The starting design is a 68-residue, three-helix minibinder set against a FlgN family protein from Synergistaceae.

Target sequence: MSSGALLETLRVQEGILRELWEVTIRQREALKGERLSALQDQMRELQHLSVRAQAAEVKRGRLSRDLAEELGCDAVLTEICAHLPQEEARSLEEAGADLLGAVGLLRAEMKLLGILMEESRTLNEMMLGEWRRLAEIPMGSGGFDTRI

Starting binder: MSLKKKLKSLNKIAKFFKEADAIFDEIEGSGDPSEEAIAKAAIALIEANRKLLEFKYGEEEVKKALKK

This is the structural model for those sequences.
């Protein structure tokens, strides 16, 4: 049993979220234009983050359950902290708060990216509707640019 | 990419964003940074980012980049 090991897993999760936050910022900027040469690096980074996110979940889950069982409480961070000495509880509470802060940063960046995607989706829906209307016109009525 | 393909990709991306946002909302609302919720939200957003790359470059270019 070690609250220090659990603390480390919370810090790892925070780091993963902060790296994803940076990736999401780059993706928002990439919607404006990006060199193809960066694609392989971006795909590898996302794959690496996915593997690390899954591994961190498993490790934290195991350590949390083991510690909670030893303490006689539920495997929930607030419950674990309530059953630990003050110094250990304070450290875990700080890590938990920092992790929630990273969630907030990531969510805010995701919302910005979502707004751009919704604008693009709305535009494409309008264009598709206009295309369907024009397709009901007999051939020979005039040229239409289909290279959109 | 055709207009229909663009819309299909954008709808799929929007679904991943909605999924991630719902998980983030639950986390912020409860104040509980559970390891499962954190991982699920991160993975959903990672998939959304992957779909954005596919949207920008096309599925075949992404497959080529991954096989290099």
């Amino acid at each position: 049993m070690s609250s220090g090991a659990l603390l480390e897993t919370l810090r790892v999760q925070e780091g993963i979220l902060r790296e994803l936050w940076e990736v999401t910022i780059r993706q928002r900027e990439a919607l404006k234009g990006e060199r193809l040469s960066a694609l392989q690096d971006q795909m590898r980074e996302l794959q690496h983050l996915s593997v690390r996110a899954q591994a961190a979940e498993v490790k934290r889950g195991r350590l949390s359950r083991d510690l909670a069982e030893e303490l006689g409480c539920d495997a929930v961070l607030t419950e674990i902290c309530a059953h630990l000495p003050q110094e250990e509880a304070r450290s875990l509470e700080e890590a938990g708060a920092d992790l929630l802060g990273a969630v907030g940063l990531l969510r805010a960046e995701m919302k910005l990216l979502g707004i751009l995607m919704e604008e693009s989706r709305t535009l494409n829906e309008m264009m598709l509707g206009e295309w369907r209307r024009l397709a009901e016109i007999p051939m020979g009525s005039g040229g239409f640019d289909t290279r959109i | 990419m055709s207009l229909k393909k663009k819309l299909k990709s954008l709808n799929k991306i929007a679904k991943f964003f909605k999924e991630a946002d719902a998980i983030f909302d639950e986390i912020e609302g409860s104040g509980d940074p559970s390891e499962e919720a954190i991982a699920k939200a991160a993975i959903a957003l990672i998939e959304a980012n992957r779909k954005l790359l596919e949207f920008k470059y096309g599925e075949e270019e992404v497959k080529k980049a991954l096989k290099k």

The binder's first helix lies along the target from Val103 to Leu128. Its second runs from target Arg60 past Leu20 and Leu46 toward Leu39, and its third reaches target Met43. All structures and binding outcomes here are predicted by computation; none is measured. Each candidate is built from, and compared with, the best design so far: the parent.

Q: Binder Glu35 forms a salt bridge with target Arg60, and Ile43 touches target Gln54. What does p.Glu35Ser + p.Ile43Leu do?

A: The candidate ties with the parent in silico and is set aside. Ser35 gives up the salt bridge while Leu43 adds target Ser50, so the bridge may be dispensable.

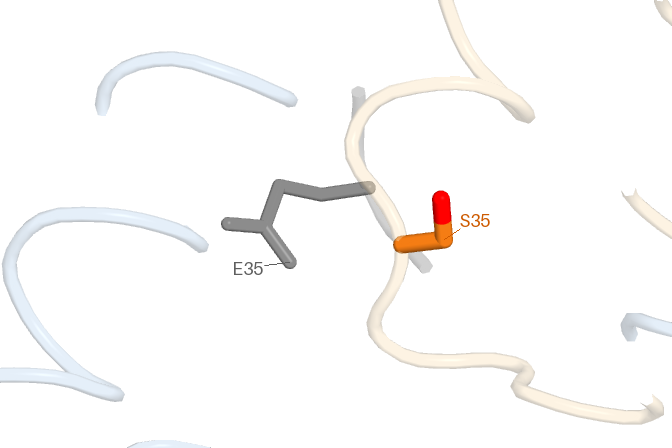
Overlay of p.Glu35Ser, with the old side chain gray and the new orange; target residues, blue in close-ups, are too distant to appear. These views use one predicted model apiece and draw its polar contacts as dashes; a bond that most other predictions lack is treated as absent in the text.

Q: Binder Leu3 rests on target Met127 and Leu128, Glu35 pairs with target Arg60, and Ala41 has no steady partner. How does p.Leu3Ile + p.Glu35Ser + p.Ala41Leu fare?

A: It outperforms in silico and becomes the parent. Ile3 adds target Asn124, and Leu41 reaches target Val103. That new hydrophobic contact plausibly helps, though no edit is isolated.

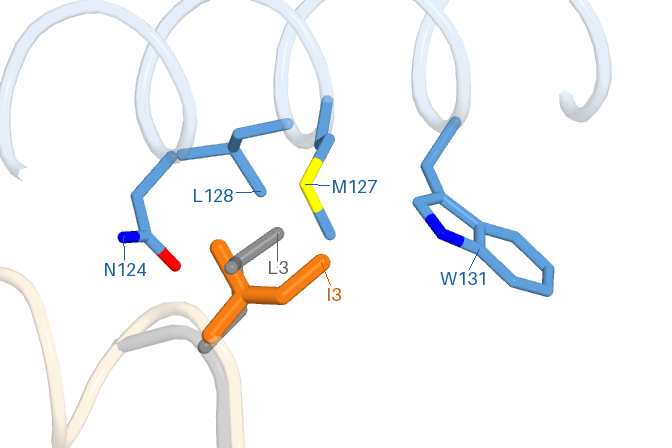
p.Leu3Ile beside target Asn124, Met127 and Leu128.

Q: In helix 2, Leu41 meets target Val103, Ile46 nestles among target Leu20, Leu46, Leu49 and Ser50, and Tyr57 touches target Leu39. What about p.Leu41Ser + p.Ile46Leu + p.Tyr57Phe?

A: This candidate underperforms badly in silico and is dropped. Ser41 loses Val103, and binder Leu46 shifts from Leu20 and Leu49 toward target Met43 and Gln47. Phe57 keeps Leu39, so the other edits are likelier causes.

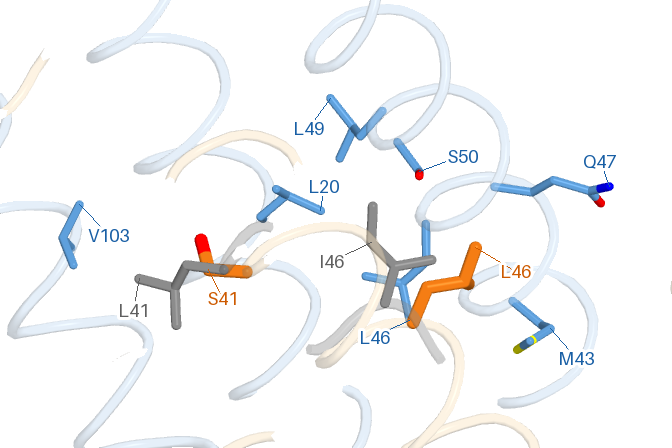
p.Ile46Leu and p.Leu41Ser with target Leu20, Leu46, Leu49 and Val103.

Q: Binder Ile3 touches target Asn124, Met127 and Leu128; Phe24 lies against target Val103, Leu106, Arg107 and Met110. What follows from p.Ile3Leu + p.Phe24Tyr?

A: In silico it underperforms, so the parent stays. Leu3 keeps the same partners. Tyr24 hydrogen-bonds to the target backbone but loses Met110, suggesting that a hydroxyl suits this greasy patch poorly.

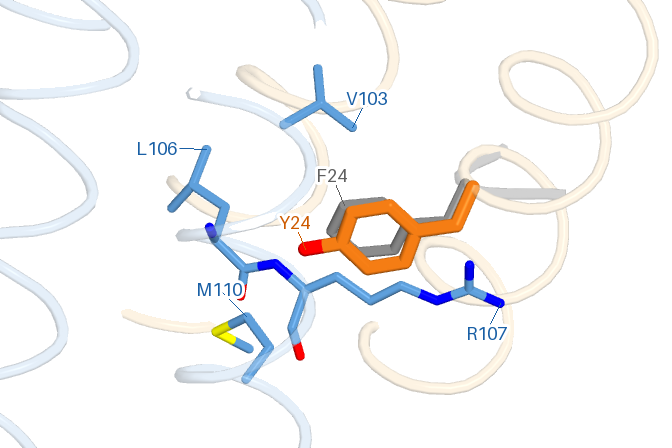
p.Phe24Tyr among target Val103, Leu106, Arg107 and Met110.

Q: Binder Ala39 sits against target Glu57, and Tyr57 against target Leu39. How does p.Ala39Arg + p.Tyr57Phe compare?

A: It comes out level in silico and is not kept. Arg39 forms a salt bridge with Glu57, without evident benefit. Phe57 touches target Glu34, Arg35, Leu36 and Leu39, so the tyrosine hydroxyl seems unnecessary.

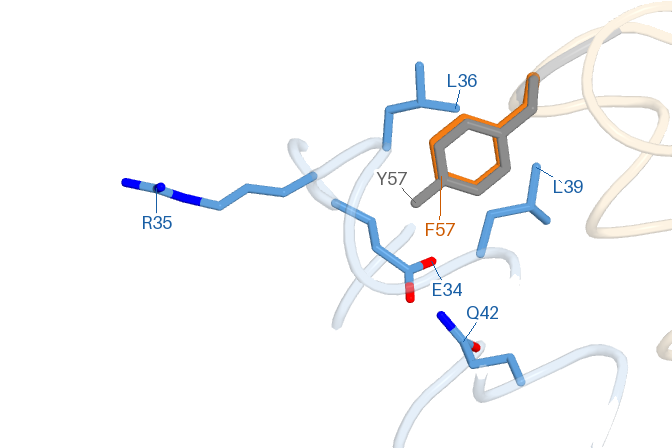
p.Tyr57Phe near target Glu34, Arg35, Leu36 and Leu39.

Q: Binder Leu41 contacts target Val103, while Ala42 grazes target Leu17, Leu20 and Ala53. What comes of p.Leu41Thr + p.Ala42Phe?

A: It underperforms heavily in silico and is discarded. Thr41, like serine earlier, loses Val103. Phe42 presses on Leu17 and Ala53, perhaps crowding a space suited to alanine.

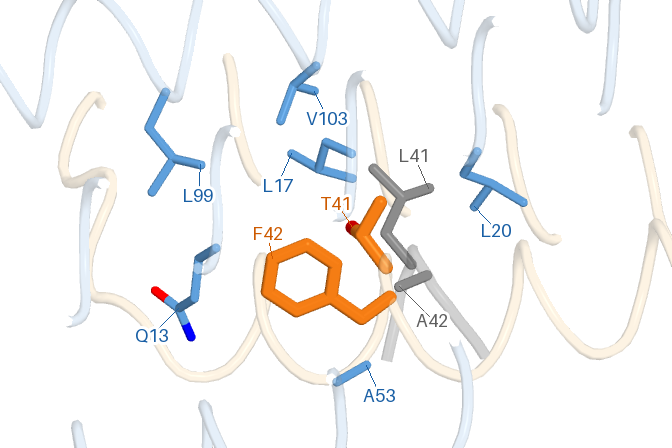
p.Ala42Phe and p.Leu41Thr with target Leu17, Ala53 and Val103.

Q: In helix 1, Ile3 meets target Asn124, Met127 and Leu128, and Phe17 covers target Met110, Leu113 and Gly114. What does p.Ile3Met + p.Phe17Met do?

A: The candidate matches the parent in silico without replacing it. Met3 loses only Asn124, and Met17 keeps the ring's partners. Both sites apparently accept a flexible hydrophobic chain.

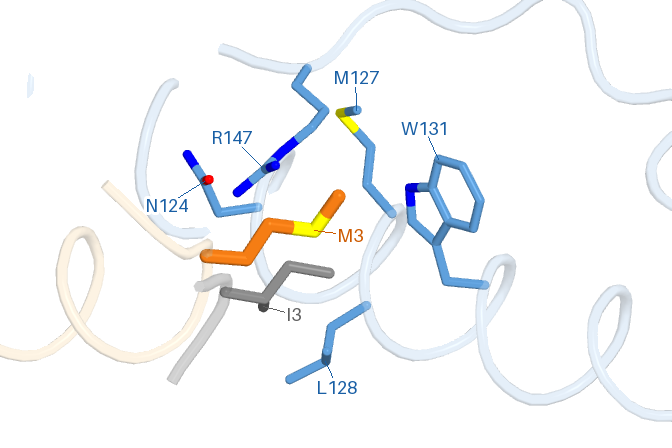
p.Ile3Met beside target Asn124, Met127 and Leu128.

Q: Binder Glu36 skims target Glu57 and Arg60, and Leu66 in helix 3 touches target Met43. What about p.Glu36Tyr + p.Leu66His?

A: Little changes in silico, and the parent remains. Tyr36 only brushes Glu57, and His66 retains Met43. Both positions look peripheral.

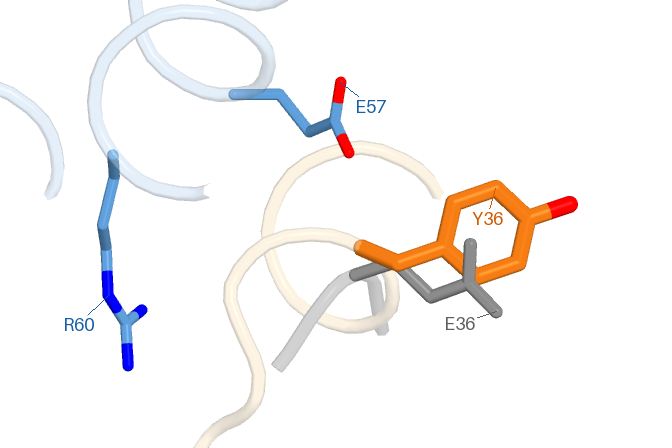
p.Glu36Tyr near target Glu57 and Arg60.

Q: Binder Arg50 lies on target Met43 and Leu46 and hydrogen-bonds to Gln47; Tyr57 touches target Leu39. How does p.Arg50Ile + p.Tyr57Leu fare?

A: By a wide margin, it underperforms in silico and is dropped. Ile50 keeps the nonpolar contacts but cannot make the hydrogen bond. Leu57 touches target Leu36 and Leu39, yet may fill the site less well than a ring. Either could be responsible.

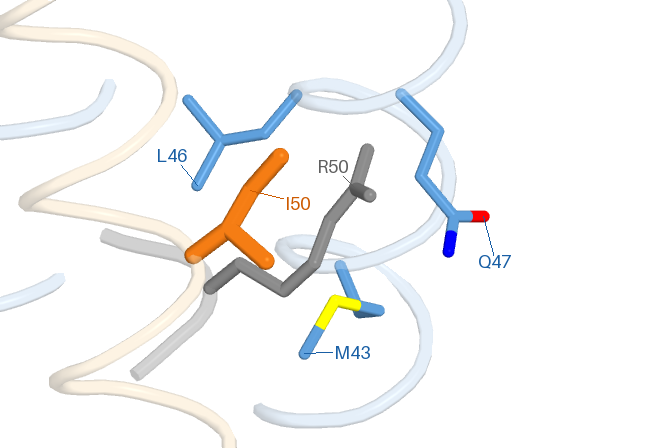
p.Arg50Ile with target Met43, Leu46 and Gln47.

Q: Binder Asp25 pairs with target Arg107, Tyr57 meets target Leu39, and Ala65 touches target Leu39 and Gln40. What follows from p.Asp25Gln + p.Tyr57Met + p.Ala65Tyr?

A: It underperforms severely in silico and is not kept. Neutral Gln25 loses the salt bridge, Met57 trades Leu39 for target Leu36, and Tyr65 finds no steady partner. The losses may add up.

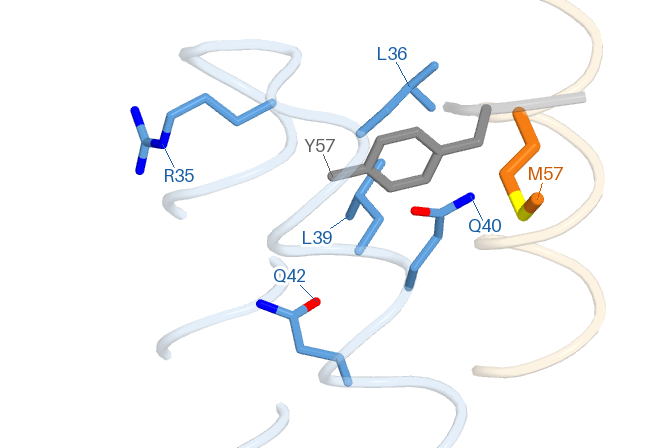
p.Tyr57Met near target Leu36 and Leu39.

Q: Binder Asp21 forms a salt bridge with target Arg107, and Glu36 lies loosely by target Glu57 and Arg60. What does p.Asp21Lys + p.Glu36Arg do?

A: The candidate underperforms drastically in silico and is discarded. The prediction cannot place it reliably, leaving its contacts unknown. Both edits put positive charge near target arginines, making repulsion a plausible cause.

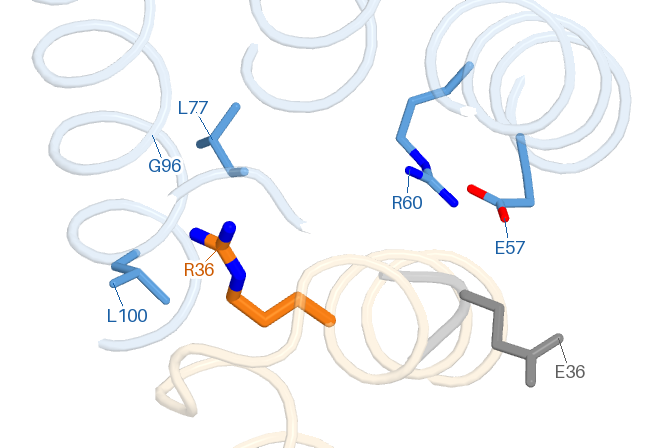
p.Glu36Arg laid onto the parent's pose, near target Glu57 and Arg60.

Q: In helix 2, Asn49 hydrogen-bonds to target Thr24 and touches Leu46, while Leu52 rests on target Leu113 and Met117. How does p.Asn49His + p.Leu52Ile compare?

A: This one outperforms in silico and takes over as parent. His49 keeps its partners, adds target Val23 and hydrogen-bonds to target Gln27, which Ile52 also touches. A polar ring probably suits this mixed surface by both filling space and bonding, though the edits are untested separately.

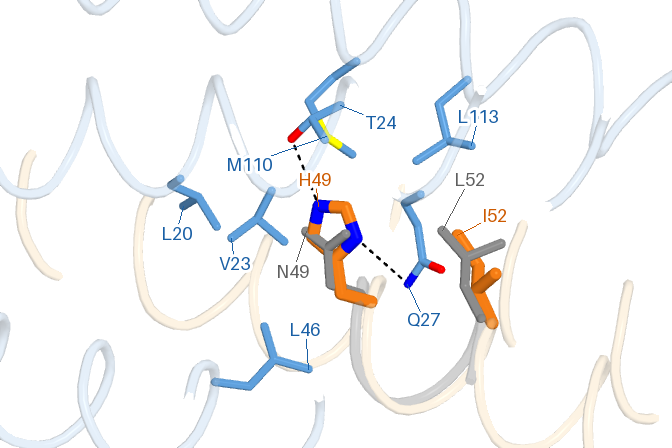
p.Asn49His and p.Leu52Ile with target Val23, Thr24, Gln27 and Leu113.

Q: Binder Met1 grazes target Ile148, Asn11 hydrogen-bonds to target Arg121, and the loop's Pro33 touches target Leu77, Gly96, Leu99 and Leu100. What about p.Met1Ser + p.Asn11Tyr + p.Pro33Thr?

A: The result is a draw in silico, and the parent stands. Ser1 has no steady partner and Tyr11 loses the hydrogen bond. Thr33 keeps Leu99 and Leu100 and bonds to the Gly96 backbone, possibly compensating.

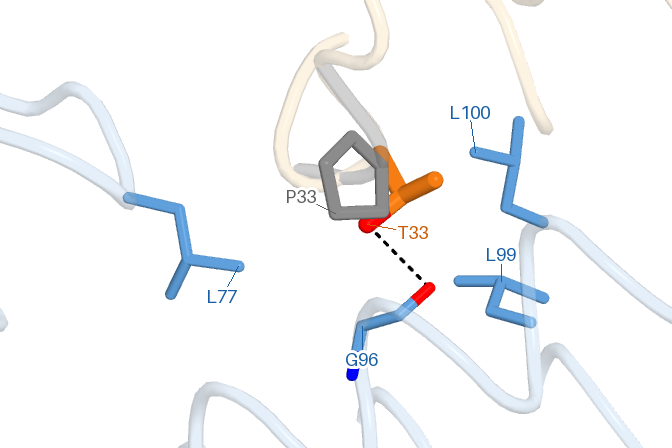
p.Pro33Thr among target Leu77, Gly96, Leu99 and Leu100.

Q: Binder Leu45 sits among target Leu20, Leu106 and Met110, and Leu66 touches target Met43. What comes of p.Leu45Val + p.Leu66Glu?

A: It outperforms in silico and is the new parent. Both residues keep their predecessors' partners, so their contacts do not explain the gain. Elsewhere, binder Ser35 gains hydrogen bonds to target Gln13 and Glu57; perhaps the smaller valine lets helix 2 settle differently.

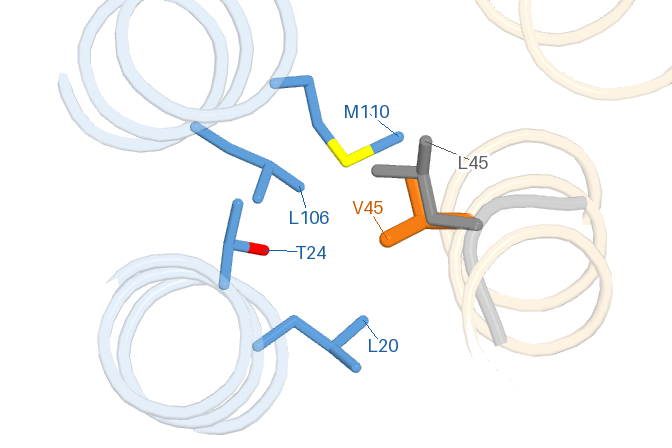
p.Leu45Val with target Leu20, Leu106 and Met110.

Q: Binder Glu28 forms a salt bridge with target Arg107, and Ala48 brushes target Met110. How does p.Glu28Trp + p.Ala48Arg fare?

A: In silico it underperforms sharply, and neither edit is kept. Trp28 exchanges the bridge for glancing contacts, while Arg48 brings bulk and charge against nonpolar Met110. Either could be costly.

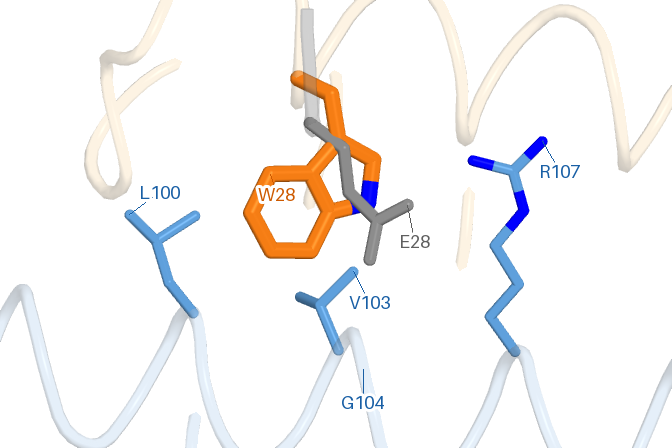
p.Glu28Trp near target Leu100, Val103, Gly104 and Arg107.

Q: Binder Ile43 touches target Ser50, Val45 meets target Leu20, Leu106 and Met110, and Lys56 hydrogen-bonds to target Gln27. What does p.Ile43Val + p.Val45Phe + p.Lys56Arg do?

A: The candidate underperforms in silico and is set aside. Val43 switches to target Gln54, Arg56 retains the hydrogen bond, and Phe45 loses Leu20. The ring may be too large for a site that accommodates leucine and valine.

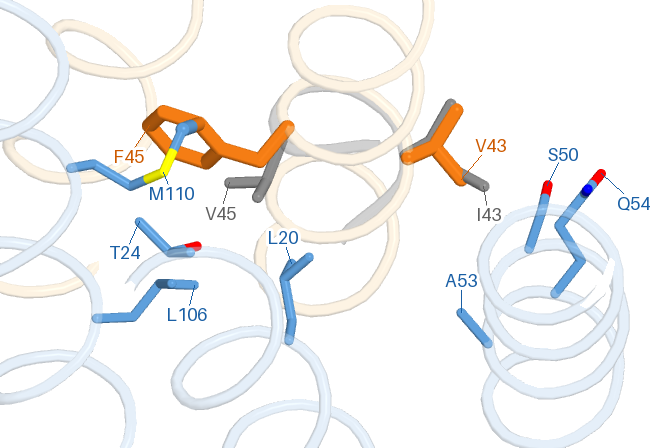
p.Val45Phe and p.Ile43Val with target Leu20, Ser50, Gln54 and Met110.

Q: Binder Lys4 touches target Leu128 close to the like-charged Arg132; Ser35 hydrogen-bonds to target Gln13 and Glu57 and touches Arg60. What about p.Lys4Arg + p.Ser35Gly?

A: It runs even in silico, leaving the parent in place. Arg4 keeps Leu128, and Gly35 keeps only the backbone bond to Gln13. With glutamate, serine and glycine all tolerated, this side chain seems to matter little.

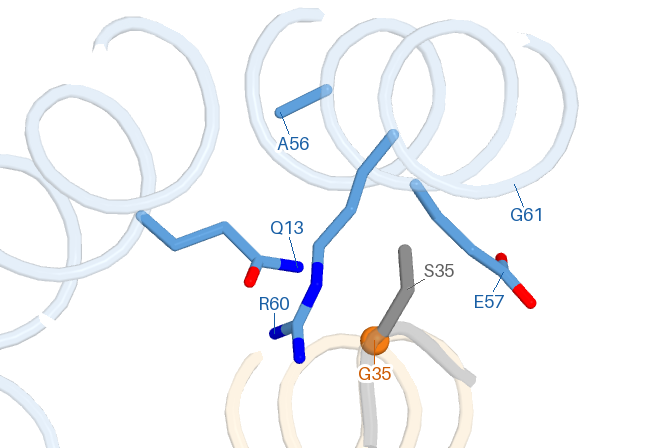
p.Ser35Gly near target Gln13, Glu57 and Arg60.

The best design carries p.Leu3Ile + p.Glu35Ser + p.Ala41Leu + p.Leu45Val + p.Asn49His + p.Leu52Ile + p.Leu66Glu. It far outperforms the starting design in silico, with a confidently predicted interface.

Final binder: MSIKKKLKSLNKIAKFFKEADAIFDEIEGSGDPSSEAIAKLAIAVIEAHRKILEFKYGEEEVKKAEKK

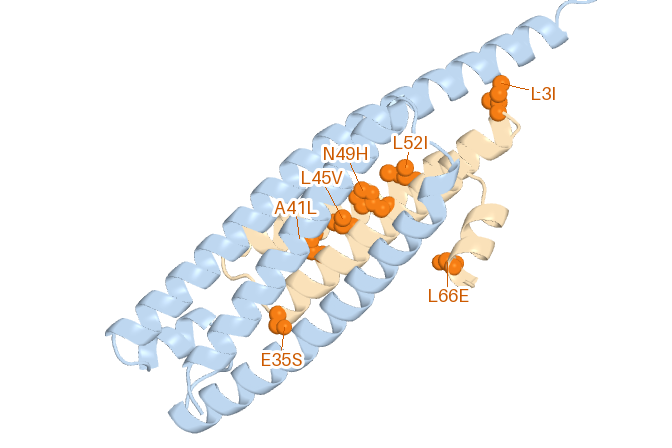
The final complex, with the target pale blue, the binder pale orange and side chains differing from the start as orange spheres.

Because the edits come in groups, preferences at single positions are inferences. The predictions favor a hydrophobic core on the binder: Phe24 and Leu41 against target Val103, a modest side chain such as Val45 between target Leu20 and Met110, Ile46 beside target Leu49, and Ile52 on target Leu113 and Met117. Binder positions 3 and 17 accept more than one hydrophobic residue, while 57 appears to prefer an aromatic ring against target Leu39.

Around that core, they favor acidic binder residues at 21, 25 and 28 facing target Arg107, His49 bonding to target Thr24 and Gln27, and arginine retained at binder position 50. They argue against removing or reversing those negative charges, placing small polar residues at binder position 41, adding a hydroxyl at 24, or introducing bulk at 42, 45, 48 or 65.